# Antibody Fv design against a Chitinophagaceae peptidylprolyl isomerase

Target, a peptidylprolyl isomerase (possibly a single domain of it): MLVANNTIVSLRYVMKNDAGEIMEDNTNTAPYNYLHGSGNLMPALEDAMTGLSKGEAKTFSIADKLLNGIFHFDVIIDDVRPASAKEIASGFPAKKITTDDCGTDCCC

Starting antibody Fv: VH: EVQLQESGPSLVKPSQTLSLTCSVTGDSIKDDEWSWIRKFPGNKLEYMGYIEGLIFINYHPSLKSRISITRDTSKNQYYLQLNSVTTEDTATYYCASGFYGVWGAGTTVTVSS VL: DIVLTQSPATLSVTPGDSVSLSCRASQSVDKDLHWYQQKSHESPRLLIKYASERLSGIPSRFSGSGSGTDFTLSINSVETEDFGMYFCQQEWSKHWTFGGGTKLEIK

Predicted complex (target, then binder):
Amino acid sequence: MLVANNTIVSLRYVMKNDAGEIMEDNTNTAPYNYLHGSGNLMPALEDAMTGLSKGEAKTFSIADKLLNGIFHFDVIIDDVRPASAKEIASGFPAKKITTDDCGTDCCC
Amino acid sequence: EVQLQESGPSLVKPSQTLSLTCSVTGDSIKDDEWSWIRKFPGNKLEYMGYIEGLIFINYHPSLKSRISITRDTSKNQYYLQLNSVTTEDTATYYCASGFYGVWGAGTTVTVSS
Amino acid sequence: DIVLTQSPATLSVTPGDSVSLSCRASQSVDKDLHWYQQKSHESPRLLIKYASERLSGIPSRFSGSGSGTDFTLSINSVETEDFGMYFCQQEWSKHWTFGGGTKLEIK
Repeated sequence: MLVANNTIVSLRYVMKNDAGEIMEDNTNTAPYNYLHGSGNLMPALEDAMTGLSKGEAKTFSIADKLLNGIFHFDVIIDDVRPASAKEIASGFPAKKITTDDCGTDCCC
Repeated sequence: EVQLQESGPSLVKPSQTLSLTCSVTGDSIKDDEWSWIRKFPGNKLEYMGYIEGLIFINYHPSLKSRISITRDTSKNQYYLQLNSVTTEDTATYYCASGFYGVWGAGTTVTVSS
Repeated sequence: DIVLTQSPATLSVTPGDSVSLSCRASQSVDKDLHWYQQKSHESPRLLIKYASERLSGIPSRFSGSGSGTDFTLSINSVETEDFGMYFCQQEWSKHWTFGGGTKLEIK
């Protein structure tokens, strides 16, 4: 499965500024999940990850006008799966929506 | 317990950039959705946008060309910048946590020449 | 964007009356609809999440119902502290939106 529009991507990364200072690092926490192509991620970061597969790593740099700088990324794709129709319509991964639907009224 | 406090200017001239700070206490800003909401005269609320970390960003489409939300985890603060303001940007601005459902007290900003 | 239409715009009542406030969504938001109260000079307070789940500390006279496009906030036996603005908000989509509000005022 390749990272593409309408896939749910599980992402780990380290983001550094040009001085080498770590700005963000989620490698020691749960991976972030997002819907690829939804506009929720920096466009250049989303573009750089397109076509990667589960377990792939990539190192690259992007320039961002809003953050006014050049940032260096080491990314790892933990998982890629197809998004459901509900996920595409909502823009969110199903975990949040599925948990809410099954609430305290689920007799399991 | 999580507390949020807005700070910044109460008066901004048209065409300038509005800059506000949200100071967060009681938890780290790393793991939540941190948002800005504003209330116009006439009691209409607008969700301006939110961030989660530096790379997950969601802005209201009408503001997309002139809004920026950023953070500084070392200060446990996040920020709003709104460029090219007009008198229609006069509002009370709130910062809020998505996870805790807690809002700041709000800060009133007037845009006037 | 998902438009939330609240009605009525203003509701004038006497304490002790029971009232219902309406919120209608332009498309289905399932149960991802929240209700807020805002009194004068205060920040908004979340009352009901996910259409019907009352938050801890919110009086039982407040209740919410609905799903899809039609939602109702009910207040049984309005008290003087209940007067103020009430807003609905959807979080079904990533572009969260608010309704225009209902002002609950003393008659």

The site included strand residues such as Tyr13, Met15, Glu24 and Tyr32, a loop from Ser38 to Met42, helical residues around Leu66, and the region from Lys86 to Lys95. Antibody residues carry the prefix H: (heavy chain) or L: (light chain), and target residues have none. Numbering runs sequentially along each chain and follows no antibody scheme.

All structures and binding outcomes here were computed, and none was measured. Each candidate was built on the working design, the best so far, and compared with it. The first working design was the starting Fv, which the model could not place reliably on the target.

## 1. H:Gly53Asp and L:Tyr50Trp

This candidate ranked worse. The changes put a negative charge in place of a flexible glycine in CDR-H2 and enlarged an aromatic ring in CDR-L2. Neither version had a dependable pose, so contacts could not explain the difference. The starting Fv was kept.

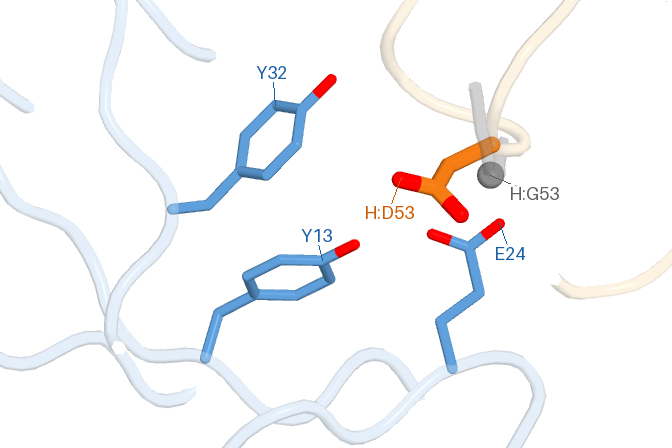
H:Gly53Asp near Tyr13, Glu24 and Tyr32, with close-ups showing old side chains in gray, new ones in orange and target residues in blue. Throughout, dashed lines are the polar contacts of just the one model drawn; only those that persist from model to model count as bonds in the text.

## 2. H:Glu33Arg and L:Lys94Leu

Predicted binding was far stronger, and a well-defined complex emerged. In CDR-L3, L:Leu94 lay against Ser38, Asn40 and Phe92, while its backbone hydrogen-bonded to that of Ser90. A nonpolar side chain plausibly suited the Phe92 ring better than a charged lysine. H:Arg33, a charge reversal in CDR-H1, made no consistent contact with the target, although an indirect effect remained possible. The gain belonged to the pair, and both changes entered the working design.

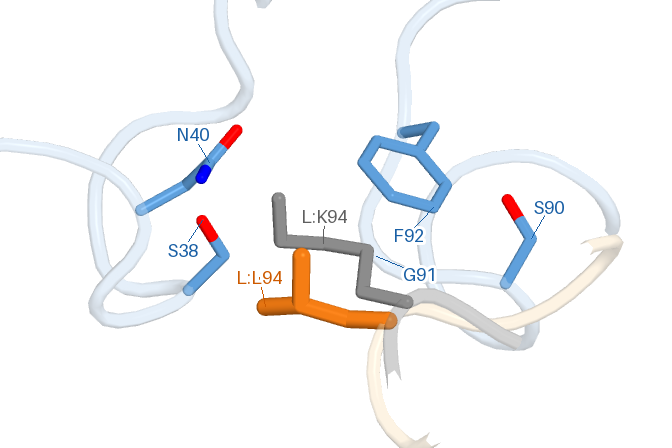
L:Lys94Leu with Ser38, Asn40, Ser90 and Phe92.

## 3. H:Ile57Val and H:Asn58Val

The candidate came out far behind in the prediction. In the working design, H:Ile57 of CDR-H2 hydrogen-bonded to Asn40 through the backbone and rested against Leu66, while H:Asn58 only grazed Asn40. With both valines, the pose became uncertain. A shorter reach toward Leu66 or a different loop shape could have contributed, but the changes were not tested separately. Both were dropped.

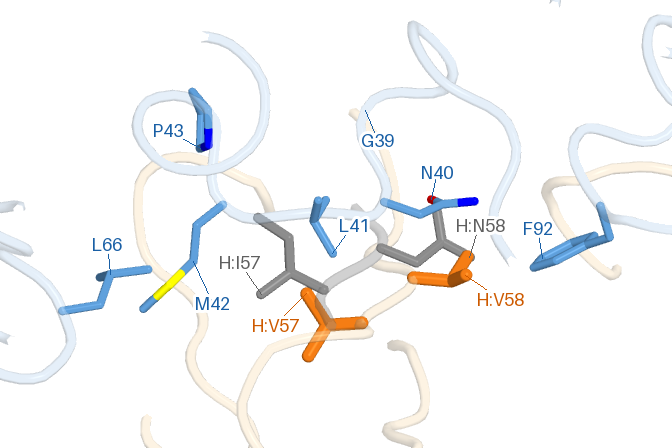
H:Ile57Val and H:Asn58Val beside Asn40, Leu41, Met42 and Leu66.

## 4. H:Ile57Tyr and L:Leu94Gly

This pair was predicted to bind much worse. H:Tyr57 kept the backbone-to-backbone bond with Asn40 but lost the other Asn40 bond and the Leu66 contact. L:Gly94 kept its backbone bond to Ser90, yet had no side chain to meet Ser38, Asn40 and Phe92.

The pose shifted, bringing H:Tyr50 and H:Asn58 against Phe92 and H:Glu52 against Tyr32. It gave up the H:Tyr50 hydrogen bond to Asn40, the H:Thr70 contact with Leu66 and the L:Asp32 salt bridge to Lys95. The surviving backbone bonds and new contacts apparently could not make up for these losses, and the working design stayed as it was.

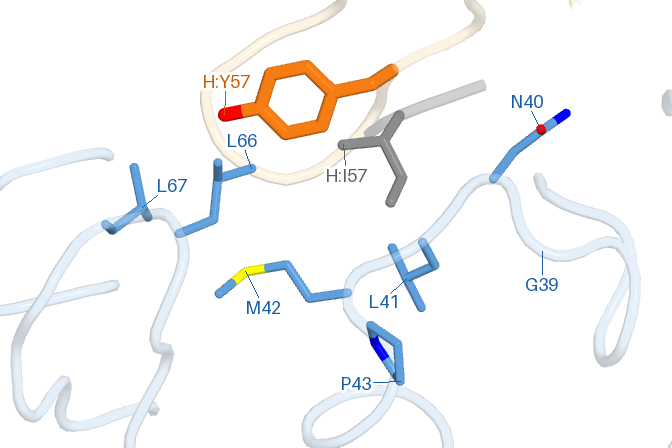
H:Ile57Tyr with Asn40, Leu41, Leu66 and Leu67.

## 5. H:Ile55Val

Predicted binding was far weaker. H:Ile55 of CDR-H2 had nestled among Tyr13, Leu41, Met42, Leu45 and Phe73, with a backbone-to-backbone hydrogen bond to Met42. Valine is just one carbon smaller, yet the model no longer settled on a pose. This suggested a hydrophobic pocket that needed to be well filled, and isoleucine was retained.

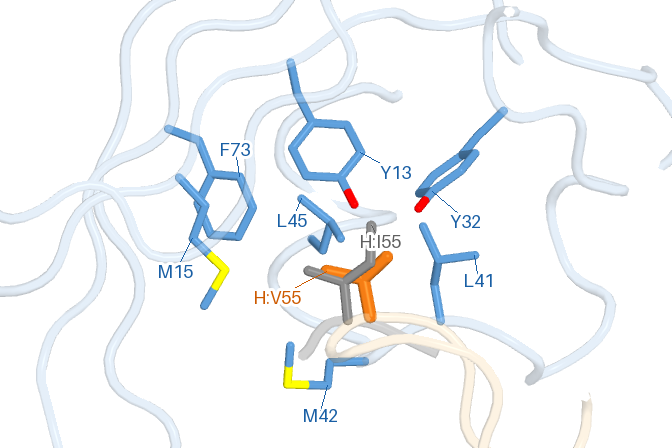
H:Ile55Val among Tyr13, Leu41, Met42, Leu45 and Phe73.

## 6. H:Tyr50Phe

The candidate ranked much worse. H:Tyr50 in CDR-H2 had formed a hydrogen bond with Asn40. Phenylalanine keeps the ring but lacks the hydroxyl, and the resulting complex could not be modelled with confidence. That polar link therefore seemed important, and tyrosine stayed.

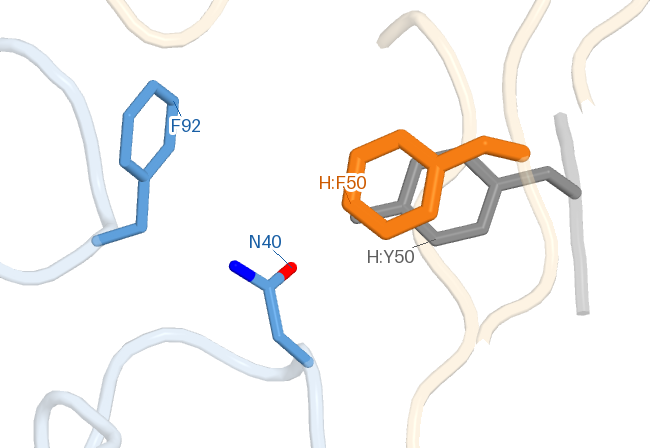
H:Tyr50Phe beside Asn40 and Phe92.

## 7. L:Trp92Tyr

This change fell far behind in the prediction. L:Trp92 in CDR-L3 had lain across the helical residues Ala89 and Ser90, whereas the tyrosine version had no reliable placement. Small residues leave a shallow surface, which the broad indole probably covered better than a single ring could. Tryptophan was kept.

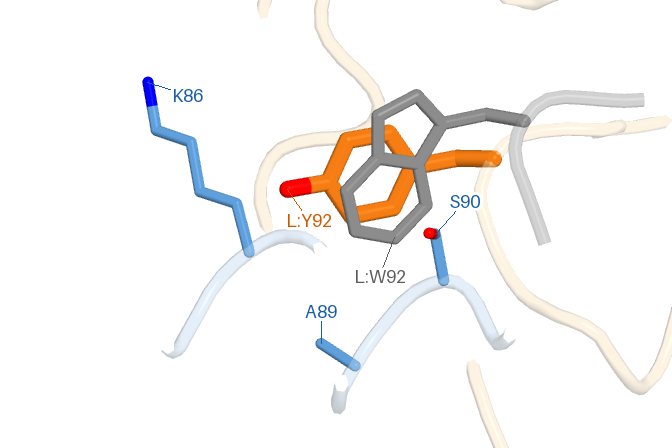
L:Trp92Tyr against Lys86, Ala89 and Ser90.

## 8. H:Phe56Leu

The leucine version was predicted to bind far worse. H:Phe56 in CDR-H2 had pressed against Tyr32, Asn40 and Leu41, and the pose became unclear without it. Hydrophobic character alone seemed insufficient here, perhaps because the size and flatness of the ring mattered. The change was discarded.

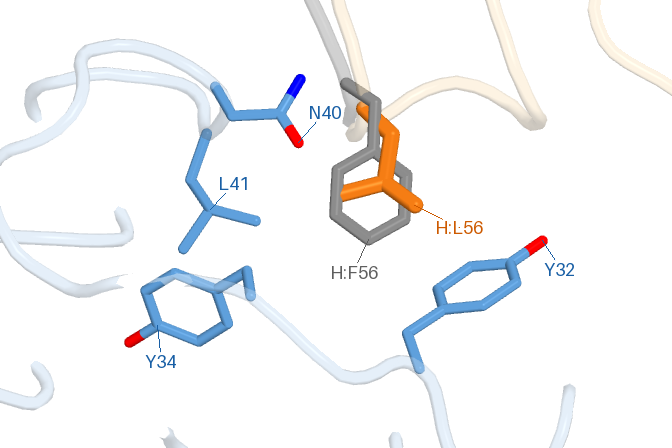
H:Phe56Leu with Tyr32, Tyr34, Asn40 and Leu41.

## 9. H:Ile55Val and L:Glu53Thr

Together these ranked far worse. The valine again shortened the side chain in the pocket around Leu41 and Phe73, while L:Glu53 in CDR-L2 had no persistent target contact to lose. No dependable pose was found. H:Ile55Val had done the same alone, so little could be learned about the threonine except that it offered no rescue. Neither was kept.

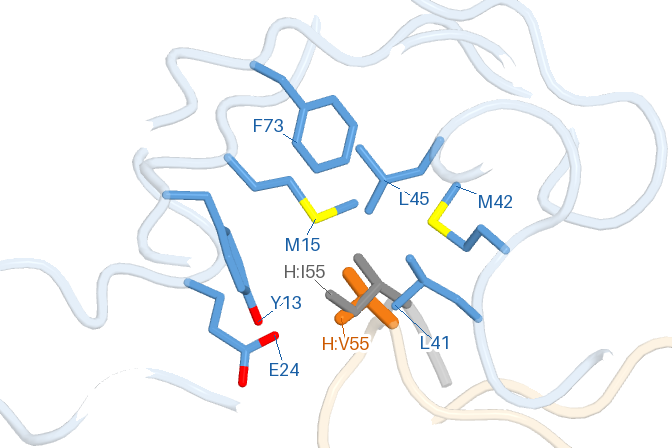
H:Ile55Val with Tyr13, Met15, Leu41, Met42, Leu45 and Phe73.

## 10. H:Tyr59Val and L:Ser93Tyr

Predicted binding weakened sharply. H:Tyr59 in CDR-H2 had only brushed Leu66, and L:Ser93 in CDR-L3 had sat against Ser90. The candidate could not be docked convincingly. A bulky ring at L:93 might have crowded the target, or the smaller residue at H:59 might have supported its loop less well. The pair was set aside with the cause unresolved.

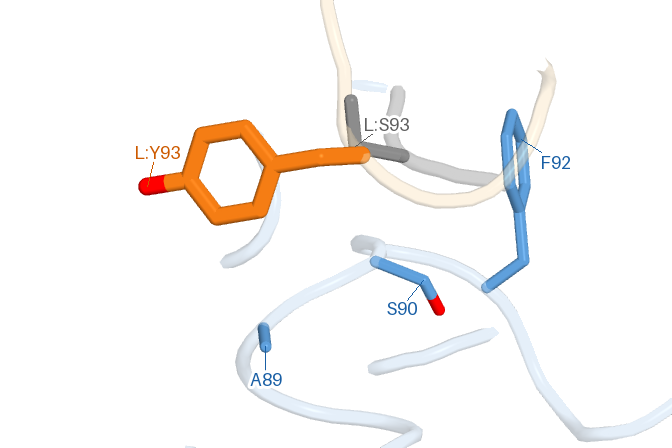
L:Ser93Tyr near Ala89, Ser90 and Phe92.

## 11. H:Phe56Tyr

This candidate also came out far behind in the prediction. It added only a hydroxyl to the ring that met Tyr32, Asn40 and Leu41, yet the pose was no longer well defined. The site may have lacked room or a bonding partner for that group. Taken with the leucine result, this pointed to a close fit for phenylalanine, which remained.

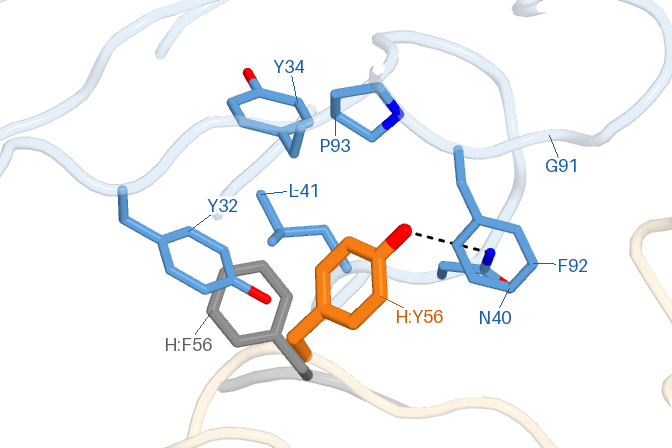
H:Phe56Tyr with Tyr32, Tyr34, Asn40, Leu41 and Phe92.

## 12. H:Asn58Ala and L:Leu94Val

The pair ranked much worse. H:Asn58 had been in marginal contact with Asn40, whereas L:Leu94 had engaged Ser38, Asn40, Ser90 and Phe92. No trustworthy pose remained. Valine is shorter and branches closer to the backbone, so it may have fitted poorly, although the alanine could also have contributed. Both changes were dropped.

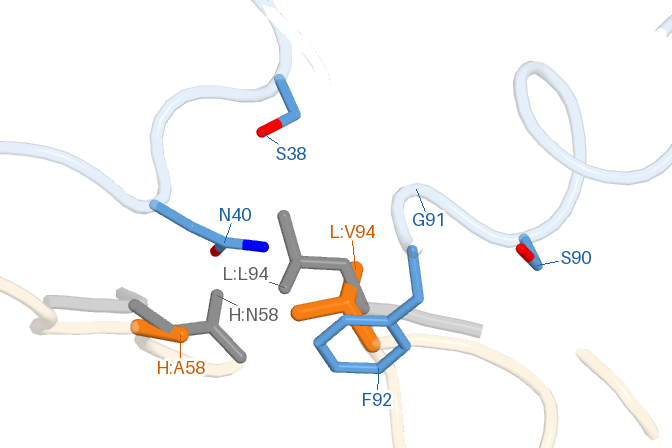
L:Leu94Val and H:Asn58Ala near Ser38, Asn40, Ser90 and Phe92.

## 13. H:Leu54Tyr

Predicted binding was stronger. In CDR-H2, H:Tyr54 contacted Met15, Met23, Glu24 and Leu67, just as leucine had. A backbone hydrogen bond to Glu24 disappeared, as did the packing of neighbouring H:Ile55 against Met42. The contacts alone thus did not explain the gain, though a larger aromatic face may have covered the methionines more fully. H:Tyr54 joined the working design.

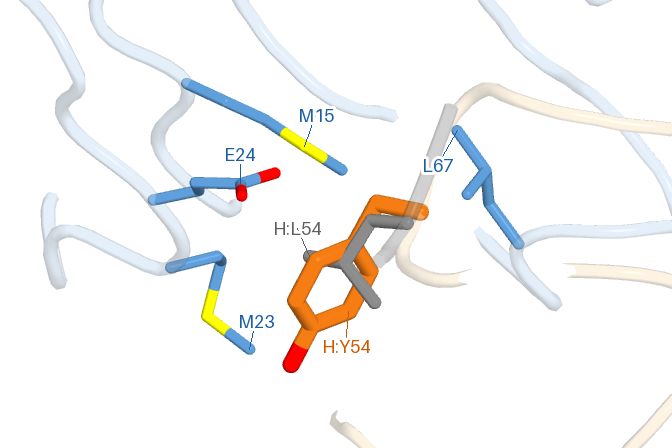
H:Leu54Tyr among Met15, Met23, Glu24 and Leu67.

## 14. H:Ile51Leu and L:Leu94Ala

This candidate was predicted to bind far worse. H:Ile51 in CDR-H2 had rested against Leu66, which leucine scarcely reached. L:Ala94 kept the Ser90 backbone bond and the Phe92 contact but no longer met Ser38 or Asn40.

Asn40 also lost its hydrogen bond with H:Tyr50, a backbone bond from H:Ile57 and its contact with H:Phe56. A new bond from H:Asn58 to Asn40 and renewed packing between H:Ile55 and Met42 did not compensate. The loosening around Asn40 was a plausible cause, though it could not be assigned to either change. The working design was retained.

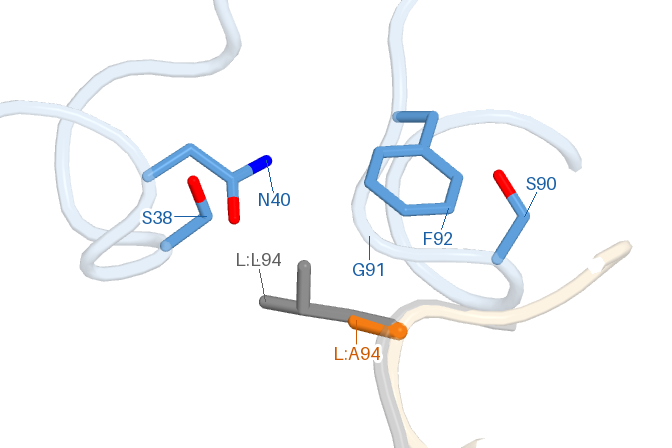
L:Leu94Ala with Ser38, Asn40, Ser90 and Phe92.

## 15. L:Ser93Pro

Proline ranked far worse. L:Ser93 had contacted Ser90 from between L:Trp92 and L:Leu94, and the pose became uncertain on its replacement. Proline restricts the backbone and may have displaced those neighbours. With the earlier tyrosine candidate, this hinted that the position tolerated neither rigidity nor bulk, and serine was kept.

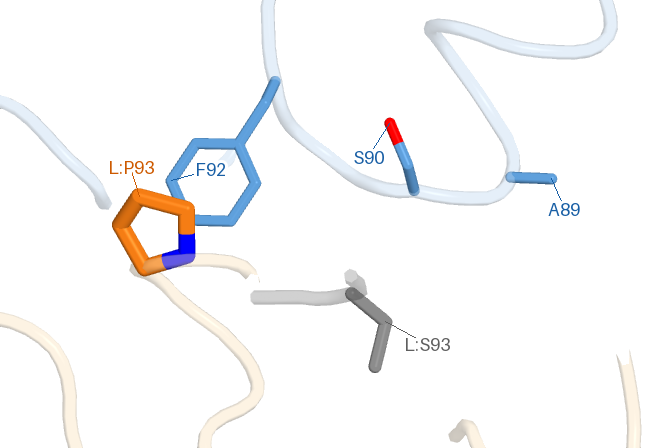
L:Ser93Pro laid onto the working design's pose, near Ala89, Ser90 and Phe92.

## 16. L:Tyr50Lys and L:Trp96Phe

The candidate came out ahead in the prediction. In CDR-L3, L:Trp96 had hardly touched Phe92, whereas the smaller L:Phe96 settled against it. H:Ile57 also gained contact with Leu41. In CDR-L2, L:Tyr50 had made no lasting contact, and L:Lys50 now lay close to Lys95, a pairing of like charges that would normally repel. Improved packing may have outweighed that cost, but neither change was tested alone. Both were carried forward.

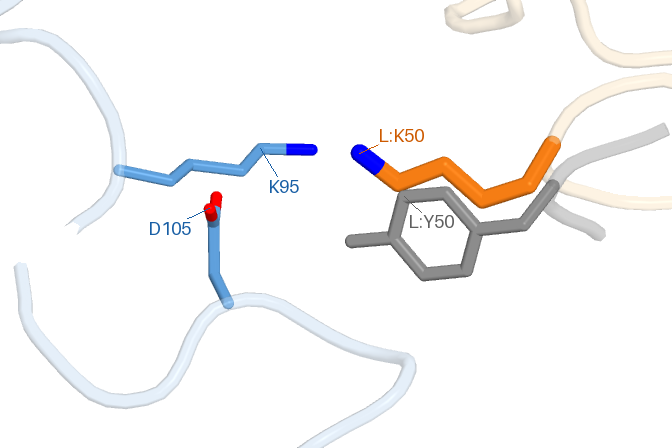
L:Tyr50Lys near Lys95 and Asp105.

## The final design

Candidate 16 was the best overall. It ranked far better than the starting Fv, had a confidently predicted interface, and carried H:Glu33Arg, H:Leu54Tyr, L:Tyr50Lys, L:Lys94Leu and L:Trp96Phe.

Final sequence: VH: EVQLQESGPSLVKPSQTLSLTCSVTGDSIKDDRWSWIRKFPGNKLEYMGYIEGYIFINYHPSLKSRISITRDTSKNQYYLQLNSVTTEDTATYYCASGFYGVWGAGTTVTVSS VL: DIVLTQSPATLSVTPGDSVSLSCRASQSVDKDLHWYQQKSHESPRLLIKKASERLSGIPSRFSGSGSGTDFTLSINSVETEDFGMYFCQQEWSLHFTFGGGTKLEIK

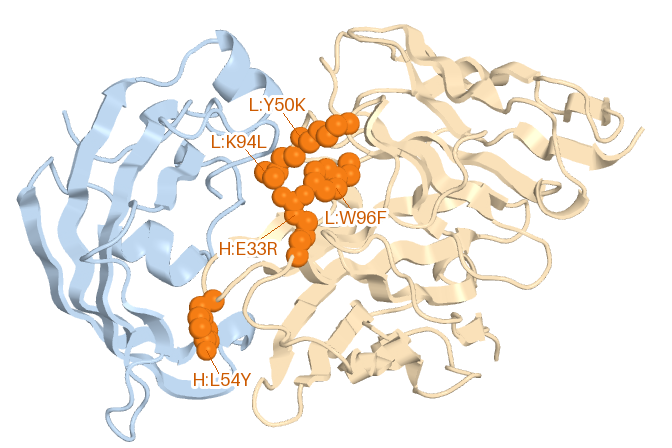
The final complex, with the target in pale blue, the antibody in pale orange and side chains that differ from the start as orange spheres.

## What this target wants from a binder

The predictions favored a closely fitted CDR-H2. They preferred isoleucine at H:55 in the pocket of Tyr13, Leu41, Met42, Leu45 and Phe73, phenylalanine at H:56 against Tyr32, and tyrosine at H:54 over Met15 and Met23. Asn40 was a hub for hydrogen bonds from H:Tyr50 and the H:Ile57 backbone, while H:Ile51 and H:Ile57 supplied aliphatic contact with Leu66.

In CDR-L3, the favored arrangement was a broad tryptophan at L:92 over Ala89 and Ser90, a small serine at L:93, and L:Leu94 and L:Phe96 against Phe92. The evidence for L:94, L:96, H:51 and H:57 came only from paired changes. In the final model, L:Asp30 and L:Asp32 of CDR-L1 added salt bridges to Lys86 and Lys95, although neither aspartate was varied.

The predictions argued against shrinking H:Ile55, H:Phe56, L:Trp92 or L:Leu94, removing the hydroxyl at H:50, adding one at H:56, or placing proline at L:93. Even chemically conservative changes at these core positions carried large predicted costs.